Substitutions in an antibody Fv against a Sphingomonas PepSY domain

The binder covers one helix of the target and the strand beside it, a surface of charged side chains and exposed hydrophobic ones. The target is a PepSY domain-containing protein from an unclassified Sphingomonas, and the binder is an antibody Fv. All structures and binding outcomes here come from a predictive model, and none is measured.

Target sequence: MKTLALIATGLMIAPAPARADQPGQDWISIGQAERVLHREGYRLIEIEPEDDHWEGEATRHGRTWDFRMSPKTGRIIAMEPDTD

Starting Fv: VH: DVQLQESGPSLVKPSQTLSLTCSVTGDSVTDDFWSWIRKFPGNRLEYMGYVDVDGDAYYNPSLKSRISITRDTSKNQYYLDLNSVTTEDTATYYCANFSGEYWGQGTLVTVSA VL: DIVLTQSPATLSVTPGNSVSLSCRASQSVNVLLHWYQQKSHESPRLLIKYASFLESGIPSRFRGRGRGTRFRLSINSVETEDFGMYFCQQTFGDNSTFGGGTKLEIK

Folding the sequences together gives this model.
Amino acid sequence: MKTLALIATGLMIAPAPARADQPGQDWISIGQAERVLHREGYRLIEIEPEDDHWEGEATRHGRTWDFRMSPKTGRIIAMEPDTD
Amino acid sequence: DVQLQESGPSLVKPSQTLSLTCSVTGDSVTDDFWSWIRKFPGNRLEYMGYVDVDGDAYYNPSLKSRISITRDTSKNQYYLDLNSVTTEDTATYYCANFSGEYWGQGTLVTVSA
Amino acid sequence: DIVLTQSPATLSVTPGNSVSLSCRASQSVNVLLHWYQQKSHESPRLLIKYASFLESGIPSRFRGRGRGTRFRLSINSVETEDFGMYFCQQTFGDNSTFGGGTKLEIK
């Protein structure tokens, strides 16, 4: 991945292309995250890594929930009903 | 190690109920979602449904009028009941955890008069 | 139901060559698409979870990619043990579904 930088001597610095977030090597796997959600009764429907957490959506009893999960322990940090 | 094993009849007559048991060892049936899947002659797989950690079951809509998935937490088993079978229900039946990490060996059930 | 269409239905390959198998979903399944191998008289074996994550014990010659509606499974330098059926499965919808499968056979 190349970073493009404007030269300070009068050129506009183009912002570097954003890299997609990647899970850290010491993060729990998506499979481990799914197992945590299953134990709490949630079925995973979306997950992606953010800078400091797993983020996603899950369903339980016909309702959709937005969740955040600790990347190293799998502790559910937040679980909020998805609003219409 | 998690292990699953199907048990039940290998031959069922049309209009009867097909009843299968999945015995789970190495994990608690209350700690995951547990599925039934079948494979028809000709290598087509069909997801039948699953039971969640609360014991609530979710079914393939095409089977919803005839299927029941239940569990017995004291025996660490879960079950498939498929009512009113026809020859079209002839298949190899598998139990598996929802994520597909662990599968039973499969049991061939033939529906024939 | 979300329909998964696998192509080709049969793929003949000489060991040592590479192949790519396709799975298309009738609507987006995000990354909740998984790949299985099934050899004759065996249970399905999970290869790839969540489109791209290789399961433990699966050789690195297997690679998955895709998001949304288009997914591929690649096998670099096919070995004789790789012949058999390959299925994709989605777990995004309320009712999980499988593709019709691709038979990988020796040329």
């Amino acid at each position: 991945m190349k970073t493009l930088a404007l030269i300070a001597t009068g050129l506009m610095i183009a912002p570097a292309p954003a890299r997609a977030d990647q899970p850290g090597q010491d993060w729990i796997s998506i499979g481990q995250a799914e197992r945590v959600l299953h134990r709490e009764g949630y079925r995973l429907i979306e997950i992606e890594p953010e800078d400091d957490h797993w983020e996603g959506e899950a369903t339980r009893h016909g309702r959709t929930w937005d969740f955040r999960m600790s990347p190293k322990t799998g502790r559910i940090i937040a679980m909020e009903p998805d609003t219409d | 190690d998690v292990q699953l094993q199907e048990s039940g009849p290998s031959l069922v007559k049309p209009s009867q109920t097909l009843s299968l048991t999945c015995s789970v060892t190495g994990d608690s049936v209350t700690d995951d979602f547990w599925s039934w899947i079948r494979k028809f002659p000709g290598n087509r797989l069909e997801y039948m449904g699953y039971v969640d950690v609360d014991g609530d079951a979710y079914y393939n809509p095409s089977l919803k009028s005839r299927i029941s998935i239940t569990r017995d937490t004291s025996k660490n088993q879960y079950y498939l009941d498929l009512n009113s079978v026809t020859t079209e229900d002839t298949a190899t039946y598998y139990c598996a955890n929802f994520s597909g990490e662990y599968w039973g060996q499969g049991t061939l059930v033939t529906v024939s008069a | 139901d979300i329909v998964l269409t696998q192509s080709p239905a049969t793929l003949s390959v000489t060991p040592g060559n590479s192949v790519s198998l396709s799975c298309r979903a009738s609507q987006s399944v995000n990354v909740l698409l998984h790949w299985y191998q099934q050899k004759s008289h065996e249970s399905p074996r999970l290869l790839i979870k969540y489109a791209s994550f290789l399961e433990s014990g699966i050789p690195s010659r297997f690679r998955g990619r895709g998001r949304g509606t288009r997914f591929r499974l690649s096998i670099n330098s096919v070995e004789t043990e790789d012949f058999g059926m390959y299925f994709c499965q989605q777990t995004f919808g309320d009712n999980s579904t499988f593709g019709g499968g691709t038979k990988l056979e020796i040329k």

Binder residues are marked HC (heavy chain) or LC (light chain), and unmarked residues are the target's. Numbering is sequential along each chain. Each variant is made from, and compared with, the baseline, the best design so far.

The first variant combines HC Y50D and HC V53Y in CDR-H2, where HC Tyr50 grazes Arg43 and HC Val53 rests on Arg39. The predicted effect is strongly negative. The Fv can no longer be placed reliably, so there are no contacts to interpret, and neither substitution can be singled out.

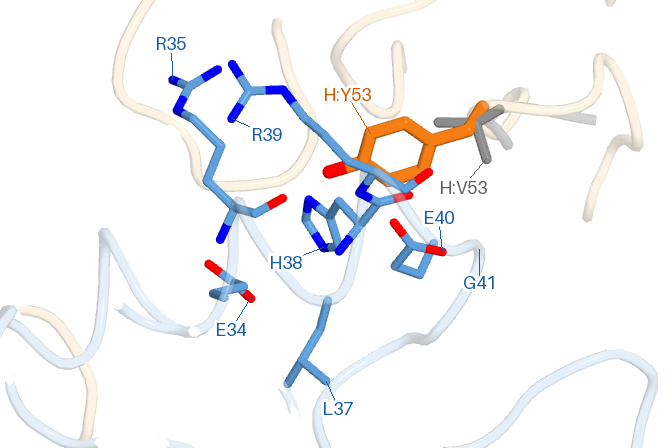
HC V53Y, laid onto the baseline pose near His38 and Arg39, with the old side chain gray, the new one orange and target residues blue. Only one of the repeated predictions is pictured each time, with dashes for its possible hydrogen bonds; the discussion ignores those that don't recur across predictions.

LC F53L changes a CDR-L2 ring that lies against Ile30. This is expected to reduce affinity. The leucine reaches Ile30, Ile47 and Pro49, but the Fv shifts, and HC packing on Arg39, Gly41 and Tyr42 is lost. The ring may help set the binder's orientation.

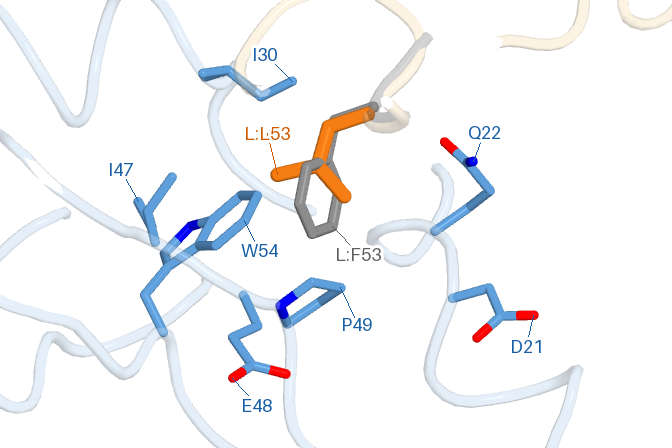
LC F53L beside Ile30, Ile47 and Pro49, with the baseline laid onto the new pose.

In CDR-H3, HC F98W enlarges a ring that touches His38 and Arg43. By the model, the variant is less likely to bind. Tryptophan keeps both partners and adds Glu34, but CDR-H2 loses its links to Arg60 and His61, suggesting that the bulk is accommodated at a cost elsewhere.

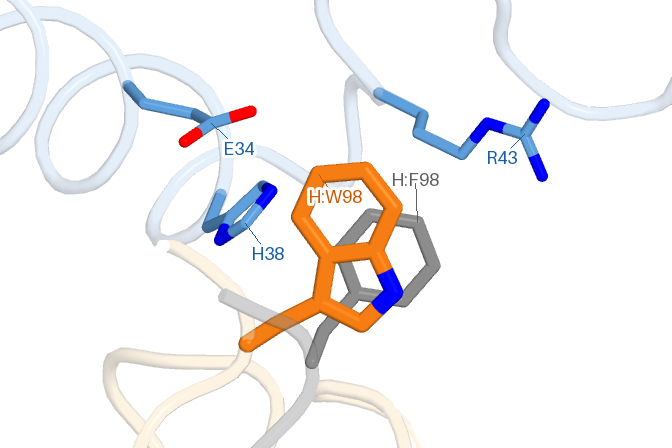
HC F98W with Glu34, His38 and Arg43.

HC D31E and HC F33I come together in CDR-H1. HC Asp31 brushes Arg39, while HC Phe33 nestles among His38, Gly41, Tyr42 and Arg43. The predicted effect is negative. The glutamate forms a salt bridge with Arg39, but the isoleucine retains only His38, and LC Asp94 loses its bridge to Arg43. Lost ring packing is a plausible cause, though the substitutions are not separated.

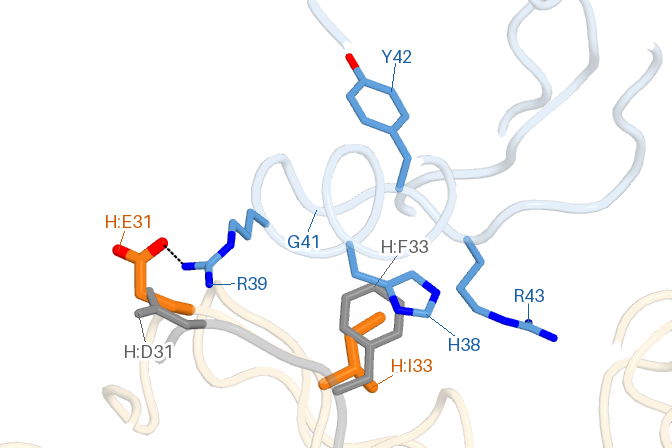
HC D31E and HC F33I around His38, Arg39 and Arg43.

LC Y50K replaces a CDR-L2 tyrosine that covers Ile30, Glu34 and Leu44 and hydrogen-bonds to Glu34. Affinity is expected to fall. Lysine stays on Ile30 but turns to bond with Glu46 and the Ile47 backbone. The pose shifts and HC contacts with Arg39, Arg43 and His61 disappear, which apparently outweighs the new salt bridge.

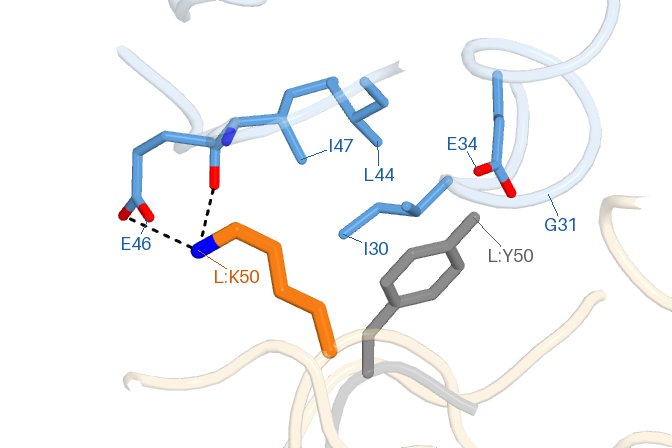
LC Y50K among Ile30, Glu34, Glu46 and Ile47.

HC F98L is paired with LC N30T. HC Phe98 sits on His38 and Arg43, and LC Asn30, in CDR-L1, skims Ile45 and Glu46. The model rates this variant less likely to bind. Leucine holds only His38, and threonine makes no lasting contact. Reaching Arg43 may take a ring, but either substitution could be responsible.

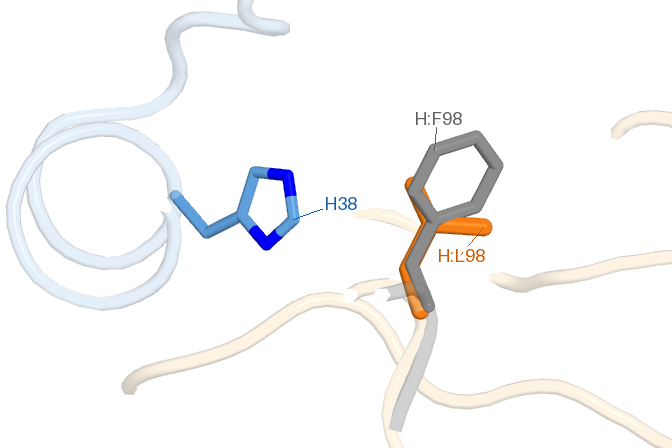
HC F98L next to His38, with the baseline laid onto the new pose.

LC L32W alters a CDR-L1 leucine that leans on Ile45. The predicted effect is negative. Tryptophan keeps that packing and hydrogen-bonds to the Ile45 backbone, yet the Fv moves, giving up HC contacts with Arg39, Gly41 and Tyr42. The indole is probably too large for the original pose.

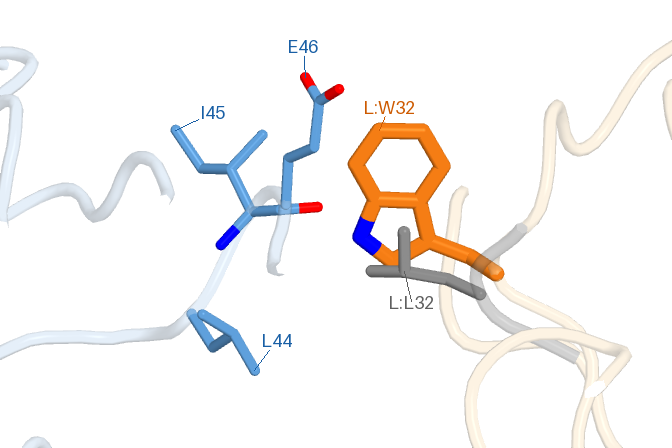
LC L32W along Leu44, Ile45 and Glu46, with the baseline laid onto the new pose.

HC Y50L changes the CDR-H2 tyrosine at the fringe of Arg43. It is expected to reduce affinity. Leucine has no stable target contact, and LC Gly93 and LC Asp94 both lose their bonds to Arg43. The tyrosine may therefore support the way CDR-L3 meets this arginine.

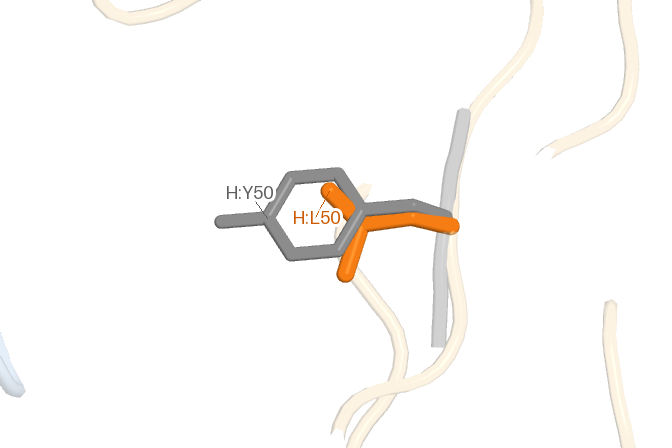
HC Y50L, with the baseline laid onto the new pose and no target residue near enough to draw.

LC L32N puts a small amide in place of the leucine on Ile45. The variant is more likely to bind, by the model, and becomes the baseline. Asparagine still touches Ile45 and hydrogen-bonds to its backbone. Tryptophan makes such a bond too, so the advantage seems to lie in doing so without displacing the Fv.

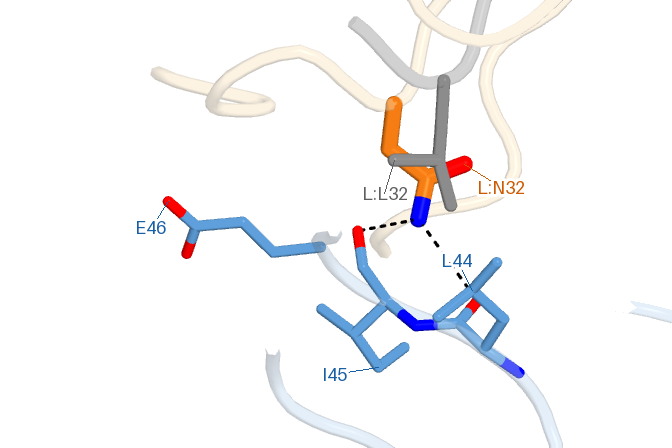
LC L32N along Leu44, Ile45 and Glu46.

HC F33Y adds a hydroxyl to the ring lodged among His38, Gly41, Tyr42 and Arg43. This is expected to reduce affinity sharply. Tyrosine keeps only His38, and other binder residues lose contacts with Arg43, Ile45 and Arg60. The niche likely lacks room for the polar tip.

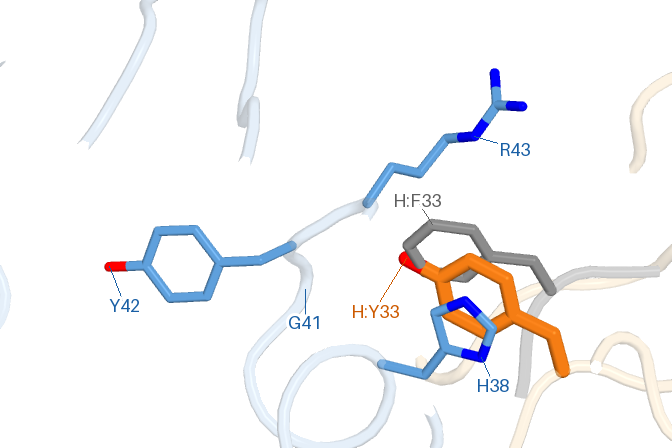
HC F33Y with His38, Gly41, Tyr42 and Arg43.

HC F98Y makes the same exchange on the ring against His38 and Arg43. The predicted effect is neutral, and the baseline stands. Tyrosine preserves both contacts and adds a hydrogen bond to Arg43, which appears to bring little beyond the ring's packing.

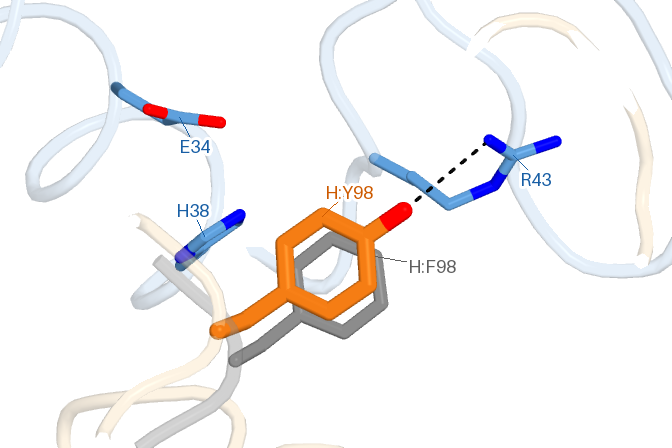
HC F98Y with Glu34, His38 and Arg43.

LC Y50R replaces the tyrosine over Ile30, Glu34 and Leu44, which now hydrogen-bonds to the Leu44 backbone as well as Glu34. By the model, binding becomes less likely. Arginine pairs with Glu34 and bonds to the Leu44 and Ile45 backbones, but leaves Ile30. As with lysine, charge seems a poor trade for broad aromatic packing.

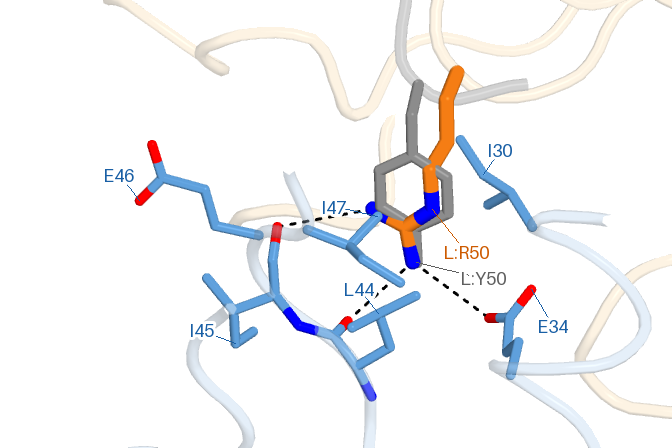
LC Y50R among Ile30, Glu34, Leu44 and Ile45.

In CDR-L3, LC G93T gives a side chain to a glycine that now only just reaches Arg43. The predicted effect is positive, and the substitution joins the baseline. Threonine's own contact is equally faint, but neighboring LC Phe92 regains a backbone hydrogen bond to Arg43. Replacing flexible glycine may steady the loop.

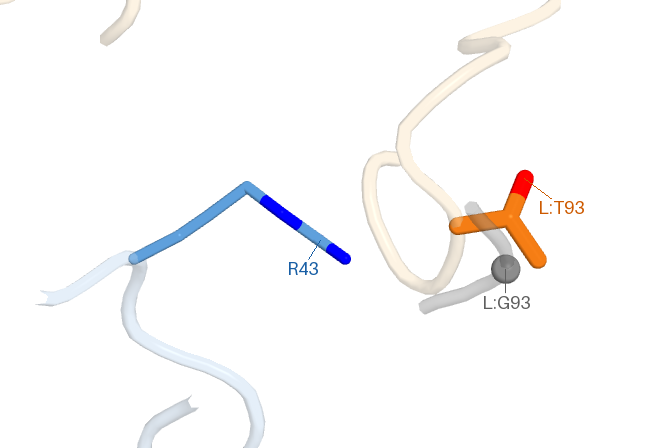
LC G93T near Arg43.

HC F98Y recurs on this baseline, where the phenylalanine still meets His38 and Arg43. Affinity is expected to stay about the same, so the substitution is not kept. Tyrosine contacts both residues, this time without the hydrogen bond, again suggesting that the hydroxyl matters little.

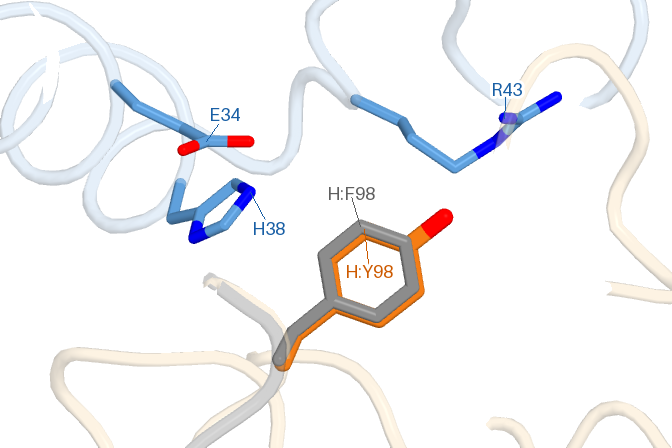
HC F98Y beside Glu34, His38 and Arg43.

HC T30A in CDR-H1 accompanies LC T91R in CDR-L3. HC Thr30 has no regular target contact, while LC Thr91 makes a backbone hydrogen bond to Arg43. The pair is expected to enhance affinity, and both are carried forward. The alanine stays off the target, while the arginine keeps the backbone bond and takes over the Glu34 salt bridge from LC Lys49. Elsewhere, HC Asp31 gains a backbone bond to Arg35, and LC bonds to Leu44 and Glu46 are lost. The new bridge plausibly helps, but neither substitution is tested alone.

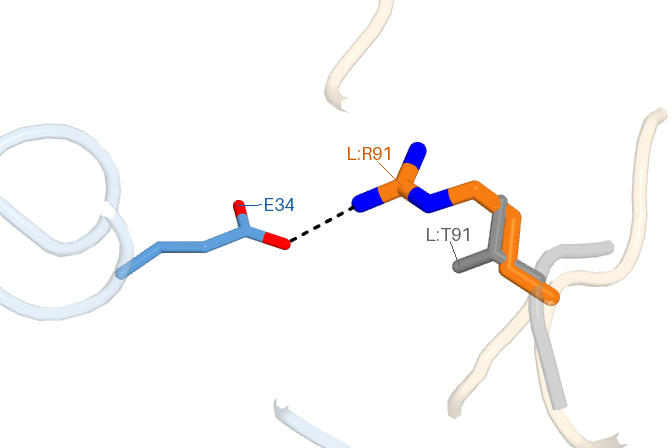
LC T91R with Glu34.

The best design overall carries HC T30A with LC L32N, T91R and G93T. It has a confidently modelled interface and, by the model, is far more likely to bind than the start.

Final Fv: VH: DVQLQESGPSLVKPSQTLSLTCSVTGDSVADDFWSWIRKFPGNRLEYMGYVDVDGDAYYNPSLKSRISITRDTSKNQYYLDLNSVTTEDTATYYCANFSGEYWGQGTLVTVSA VL: DIVLTQSPATLSVTPGNSVSLSCRASQSVNVNLHWYQQKSHESPRLLIKYASFLESGIPSRFRGRGRGTRFRLSINSVETEDFGMYFCQQRFTDNSTFGGGTKLEIK

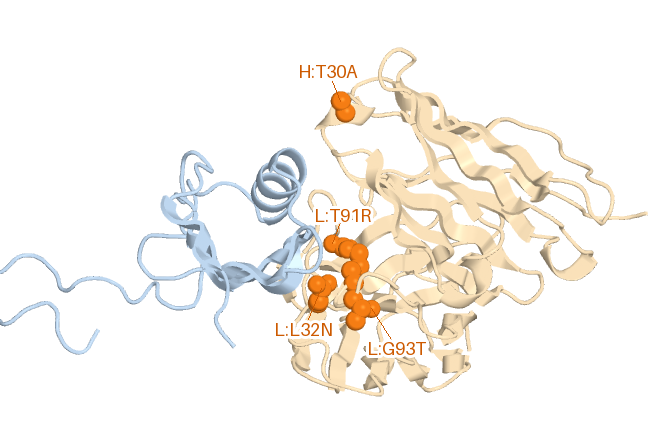
The final complex, with the target pale blue, the binder pale orange and the changed side chains as orange spheres.

The predictions favor an aromatic core against this target: phenylalanine at HC 33 between His38 and Arg43, phenylalanine or tyrosine at HC 98, and LC Tyr50 and LC Phe53 over Ile30. HC Tyr50 appears worth keeping as support. They also favor a small amide at LC 32 for the Ile45 backbone, and threonine over glycine at LC 93. Complementary charges surround the core, with aspartates at HC 27, 31, 32 and 54 and LC 94 facing the target's arginines, and LC Arg91 facing Glu34. They disfavor swapping core rings for aliphatic or basic side chains, a hydroxyl at HC 33, and tryptophan at HC 98 or LC 32, where a local gain comes with losses elsewhere.